# Editing a nanobody against a UspA domain-containing protein

The target is a UspA domain-containing protein from a Chloroflexota bacterium.

Target sequence: MWVALVDGTINDSLIIKTAQGFIKNKEPLRLLYVIEVSRKFPVDKEIPELTQIAEKYLDRLEEDGKFHVNADIVQSRSVKSALIALSKEDDVEGIILGENALSDAYPQEFSQIIKNVQCNIIFCNTYANNQKENK

Starting nanobody, numbered sequentially: QVQLQESGGGLVQPGGSLRLSCAASGSLSSNNVMGWYRQTPGNQRELVATIKSDGSTKYADSLKGRFTISRENAENTVYLQMNSLKPEDTAIYYCKYDQRRGPTYLRRYWGQGTQVTVSS

Here is the predicted structure of the unmutated complex.
Amino acid sequence: MWVALVDGTINDSLIIKTAQGFIKNKEPLRLLYVIEVSRKFPVDKEIPELTQIAEKYLDRLEEDGKFHVNADIVQSRSVKSALIALSKEDDVEGIILGENALSDAYPQEFSQIIKNVQCNIIFCNTYANNQKENK
Amino acid sequence: QVQLQESGGGLVQPGGSLRLSCAASGSLSSNNVMGWYRQTPGNQRELVATIKSDGSTKYADSLKGRFTISRENAENTVYLQMNSLKPEDTAIYYCKYDQRRGPTYLRRYWGQGTQVTVSS
Repeated sequence: MWVALVDGTINDSLIIKTAQGFIKNKEPLRLLYVIEVSRKFPVDKEIPELTQIAEKYLDRLEEDGKFHVNADIVQSRSVKSALIALSKEDDVEGIILGENALSDAYPQEFSQIIKNVQCNIIFCNTYANNQKENK
Repeated sequence: QVQLQESGGGLVQPGGSLRLSCAASGSLSSNNVMGWYRQTPGNQRELVATIKSDGSTKYADSLKGRFTISRENAENTVYLQMNSLKPEDTAIYYCKYDQRRGPTYLRRYWGQGTQVTVSS
């Protein structure tokens, strides 16, 4: 099974389109939505306003696309940690994400994702897609 | 991962009854909410009923009294008993699995749906 990493931004459209190429028939799309929690707070701090934003985004995605999504909404210190944990699930064949999921200030996160994930990874080039749309 | 298998849909006459089943498998939480939603073409899904692991239930106000949700936790299966069916109950009925245990983790999964058609 393939999982798309989304964050509710416009870059998600390319990621979801790519993931739909891997789903069979009319099966539900599987998403991961990560809520990053500042180290100033416990990682298990209840943040209902952010959870509601994620749930509303997922509801709108289903309504607009006329398909069902299966989703995990997780709180984590980082996207990297959530990706590594997801990659260890037995039925996860691969994860699809945009380069926007990684900070430009942290290029070593890319290397650590490759070293530590236990499934296939597809990076969508959201920069190139945005350049095509702008021109 | 969680997998949901619905069954029990079909064609029935007005006033008839059907019992839907949804069997959950995979990496399940002992503390979850399962339920039934229904959808007609061109409309949003609407809640039918939910049931928590502890047996507490919720129903859509318009369906209370005609539909009964129940579950067997040992089999991870929920049932929807639908009585006094009306043509407006015609829809695809979807099973949903929700795990909302802990603030770090929310999981929502859908079945593929089963058709219920109420027609004379």

All structures and outcomes here are computed predictions, not measurements.

## R107H/R108F/Y109I

Is this variant a predicted downgrade from the starting design? Yes, a large one. Originally, these CDR3 residues bind the target through salt bridges, R107 to D72 and E89 and R108 to D59 and E62, while Y109 hydrogen-bonds to R30. The variant has no reliable pose, perhaps because it removes positive charge facing an acidic surface.

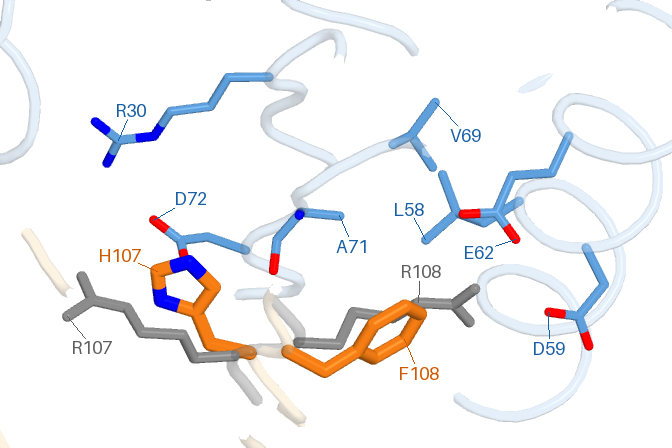
R108F and R107H overlaid on the earlier pose near R30, D59, E62 and D72, with old side chains gray, new ones orange and target residues blue. In every panel, a dashed line is a polar contact in that particular model; a bond that most other predictions lack is treated as absent in the text.

## T104D/Y109R

Does this pair weaken the modelled interaction? Yes, it does. T104 lies against the target's D44 and pairs backbones with Q75. In the variant the binder docks differently, with D104 forming salt bridges to R39 and R77, and R109 to D72. An aspartate may be unwelcome beside D44, and the new charge pairs apparently don't compensate.

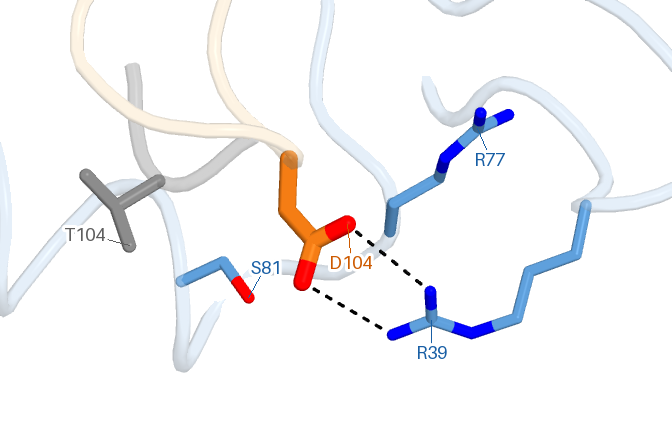
T104D near target R39, R77 and S81, with the old binder overlaid on the new pose.

## L106H/R108Q

Do these edits leave predicted binding unchanged? No, it drops sharply. The binder's L106 rests against target E55 and I73, and R108 meets the acidic helix carrying D59 and E62. Histidine is more polar than leucine and glutamine cannot form salt bridges, so either could matter. No dependable pose emerges to settle it.

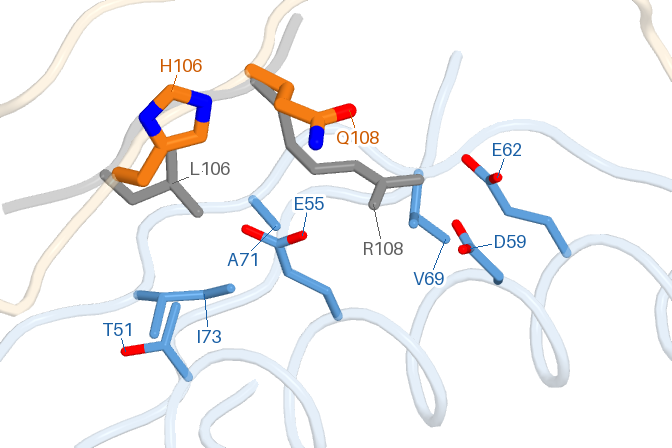
R108Q and L106H overlaid on the earlier pose near target E55, D59, E62 and I73.

## P103E/T104Y/Y109F

Should we expect a downgrade here? Yes, a steep one, and the model cannot place the binder with confidence. P103 sits against the target's D44 and E46, where a glutamate would plausibly be repelled. The variant also adds bulk at 104 and strips Y109 of its hydroxyl, so the cause stays open.

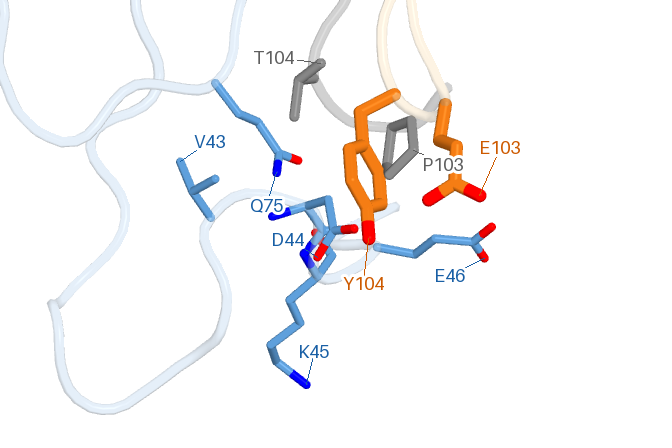
T104Y and P103E overlaid on the earlier pose near target D44, E46 and Q75.

## P103N/T104N/R107Q

Is this trio predicted to weaken the interaction? No, it tightens. N103 keeps proline's packing on the target's acidic loop and adds a hydrogen bond to the D44 backbone, while N104 preserves threonine's contacts. Q107 trades salt bridges for a hydrogen bond to D72 and removes a positive charge near target R30. Neutral amides seem to suit these spots, though no single edit can take the credit. This becomes the best design so far.

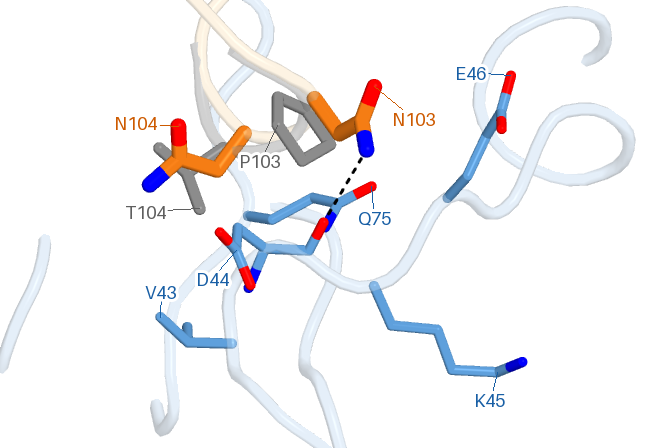
T104N and P103N beside target D44, E46 and Q75.

## Y105I/Q107R

Does computed binding hold steady with this pair? No, it goes down. The binder's Y105 hydrogen-bonds to D72 and lies against both D72 and V74 on a target strand, whereas isoleucine keeps only V74. R107 regains its salt bridges to D72 and E89, but they evidently aren't enough to make the pair worthwhile.

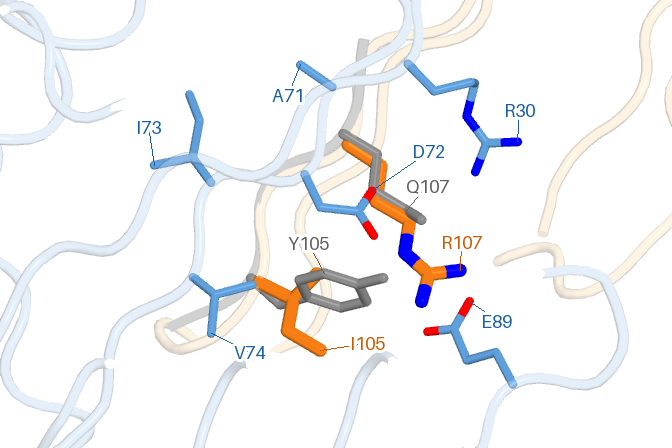
Y105I and Q107R near target R30, D72, V74 and E89.

## Y105F/R108Q

Is this a predicted step down from the best design so far? Yes, a big one. F105 keeps tyrosine's packing but loses the hydrogen bond to target D72. Q108 still pairs backbones with A71, yet gives up arginine's contacts with E55, L58, D59 and E62, and the pose shifts. Losing that hold on the helix is the likelier cause.

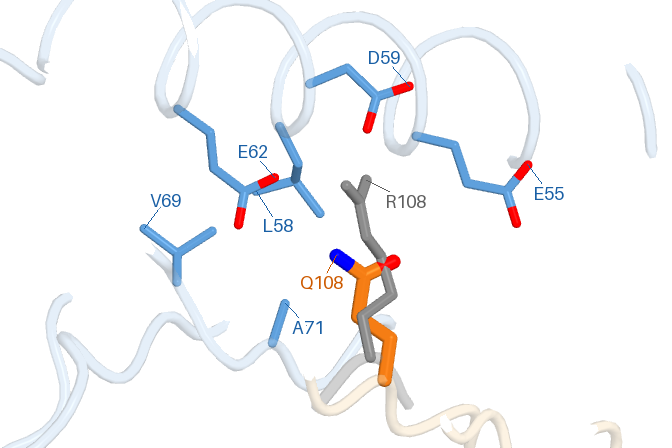
R108Q near target E55, L58, D59, E62 and A71.

## N103H/N104W

Do these larger residues weaken predicted binding? No, it is essentially unaffected. H103 still touches target E46 but loses asparagine's contacts with D44. W104 keeps the backbone bond to Q75 and extends its packing to V74. The gain and loss may cancel, and the edits are not kept.

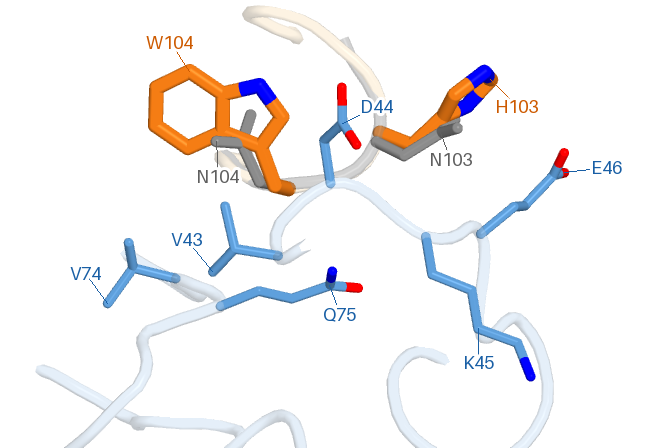
N104W and N103H beside target D44, E46, V74 and Q75.

## L106W/R108L

Is the modelled interaction unchanged by this pair? No, it is much weaker, with no trustworthy pose. Tryptophan may be too large where L106 now meets target T51. Leucine at 108 could in principle pack against L58, but it offers the surrounding acidic residues no counter-charge.

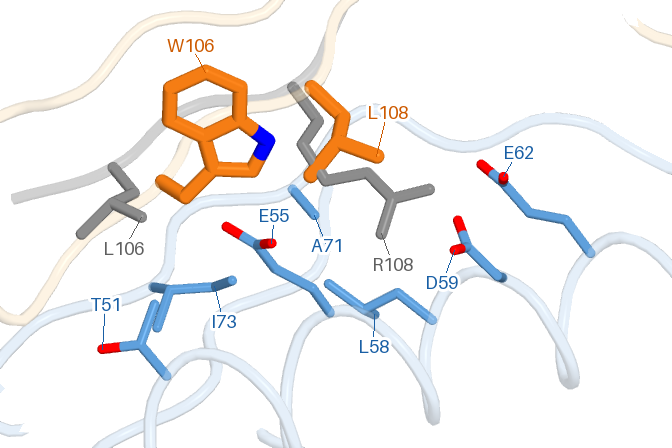
R108L and L106W overlaid on the earlier pose near target T51, L58, D59 and E62.

## Y105K/Q107N/R108F

Does this variant come out as a predicted downgrade? Yes, by a wide margin. It replaces both Y105 and Q107, which hydrogen-bond to target D72, and puts an uncharged ring in place of R108. Without a convincing pose the effects can't be separated, but losing that arginine is a recurring suspect.

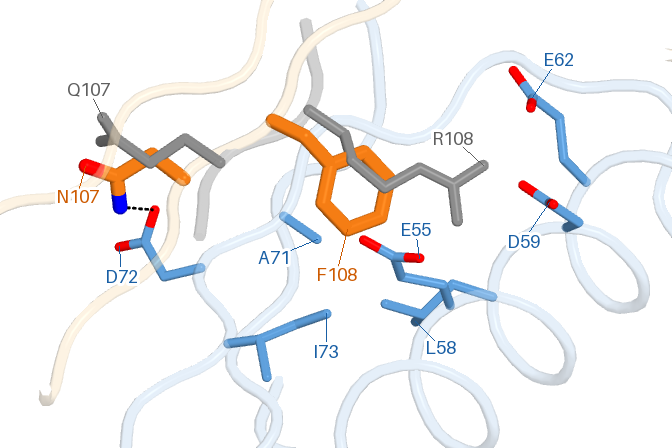
R108F and Q107N near target E55, D59, E62 and D72.

## N104D/Y105G

Do these edits loosen the modelled interaction? Yes, greatly. D104 retains the backbone bond to target Q75 but no longer rests on D44, and neighboring N103 loses its hydrogen bond to that residue. G105 only grazes the strand where tyrosine lay. Charge repulsion and a floppier loop are both plausible explanations.

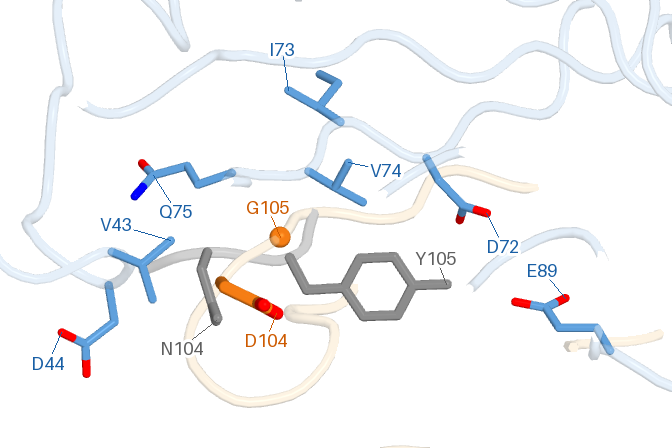
N104D and Y105G near target D44, D72, V74 and Q75.

## Y105N/L106F

Does predicted binding stay the same here? No, it goes up. N105 gives up tyrosine's hold on target D72 and V74, only brushing them. F106 keeps leucine's contact with T51 and its backbone bond to I73, while the binder's framework residue Q1 gains hydrogen bonds to E89 and D91. The ring may fit better against T51, but the contacts don't clearly explain the gain. Both edits are carried forward.

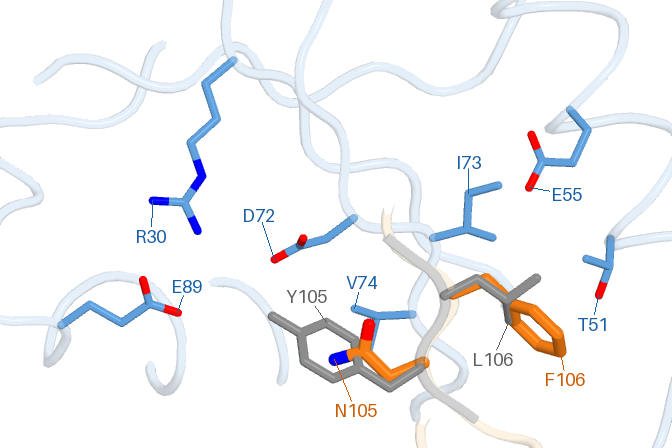
L106F and Y105N near target T51, D72, I73 and V74.

## R108Y/Y109N

Should this variant be considered a downgrade? Yes, the predicted loss is large, and no clear pose is found. In the best design so far, R108 forms salt bridges with target E55, D59 and E62, which tyrosine cannot reproduce. Asparagine also removes the ring that Y109 lays against N70.

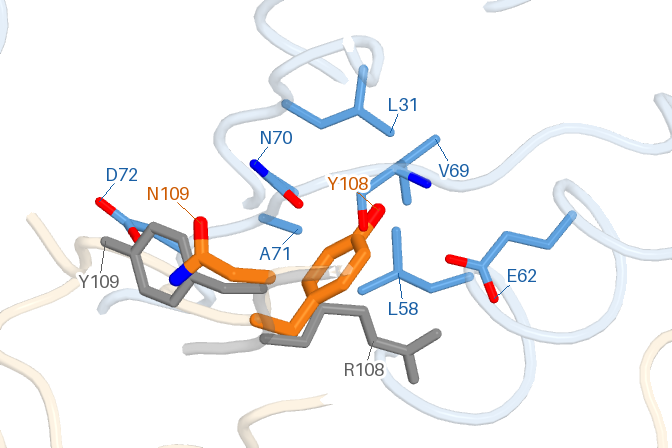
R108Y and Y109N overlaid on the earlier pose near target L58, E62, N70 and A71.

## N103I/Y109L

Do these hydrophobic edits weaken computed binding? Yes, substantially. I103 still touches target D44, but asparagine's hydrogen bond to that backbone is gone, along with the contacts to E46 and Q75. L109 meets N70 as tyrosine does. The visible losses point toward 103, where a greasy side chain faces a charged loop, though L109 may contribute.

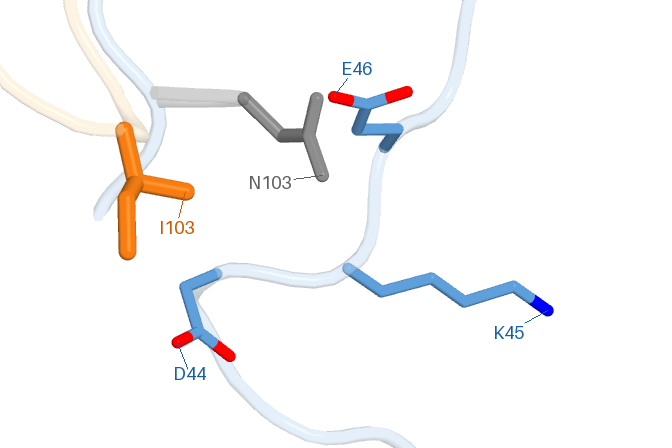
N103I beside target D44, K45 and E46.

## N31D/N105K

Does this pair leave predicted binding where it is? No, it rises. Binder position 31, in CDR1, has no lasting target contact before or after. Where N105 only skims the surface, K105 lies along D72 and V74 and forms a salt bridge with E89. Lysine's long stem and charged tip probably explain the gain, although it is never tested alone. Both edits are kept.

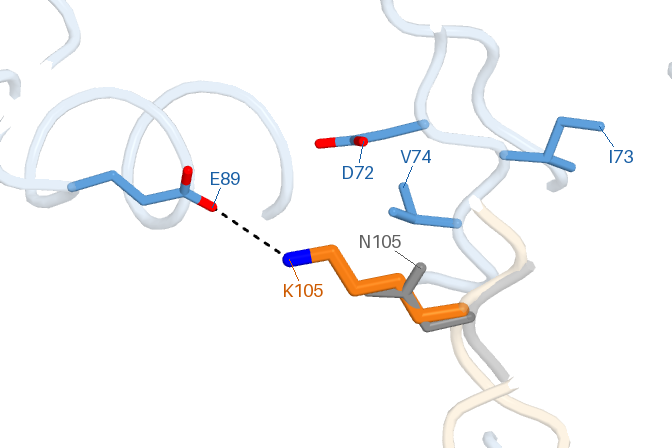
N105K near target D72, I73, V74 and E89.

## What this target wants from a binder

The best design overall carries N31D/P103N/T104N/Y105K/L106F/R107Q. It has a confidently modelled interface and is predicted to bind far better than the start.

Final sequence: QVQLQESGGGLVQPGGSLRLSCAASGSLSSDNVMGWYRQTPGNQRELVATIKSDGSTKYADSLKGRFTISRENAENTVYLQMNSLKPEDTAIYYCKYDQRRGNNKFQRYWGQGTQVTVSS

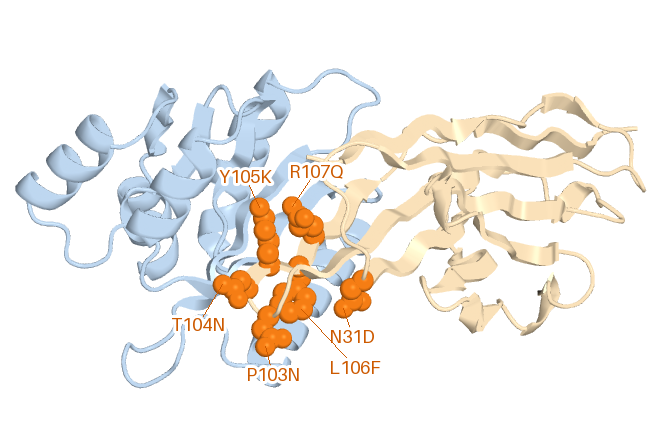
The final complex, with the target pale blue, the binder pale orange and side chains that differ from the start as orange spheres.

The predictions favor a CDR3 that runs along the target's edge of strand, with binder positions 104, 106 and 108 pairing backbones with Q75, I73 and A71. Framework residues R45 and W110 add contacts around target E62.

The clearest preference is for arginine at 108, facing the acidic helix. Every variant replacing it fares far worse, although each also carries other edits. Elsewhere the predictions favor asparagine at 103 and 104 beside the D44 loop, lysine at 105 reaching E89, phenylalanine at 106 against T51, and glutamine at 107 bonding to D72. Position 104 also appears to tolerate tryptophan, and no variant replacing Y109 improves the design.

They argue against acidic residues at 103 or 104, isoleucine at 103 and glycine at 105. Because the edits all come in groups, these preferences remain inferences.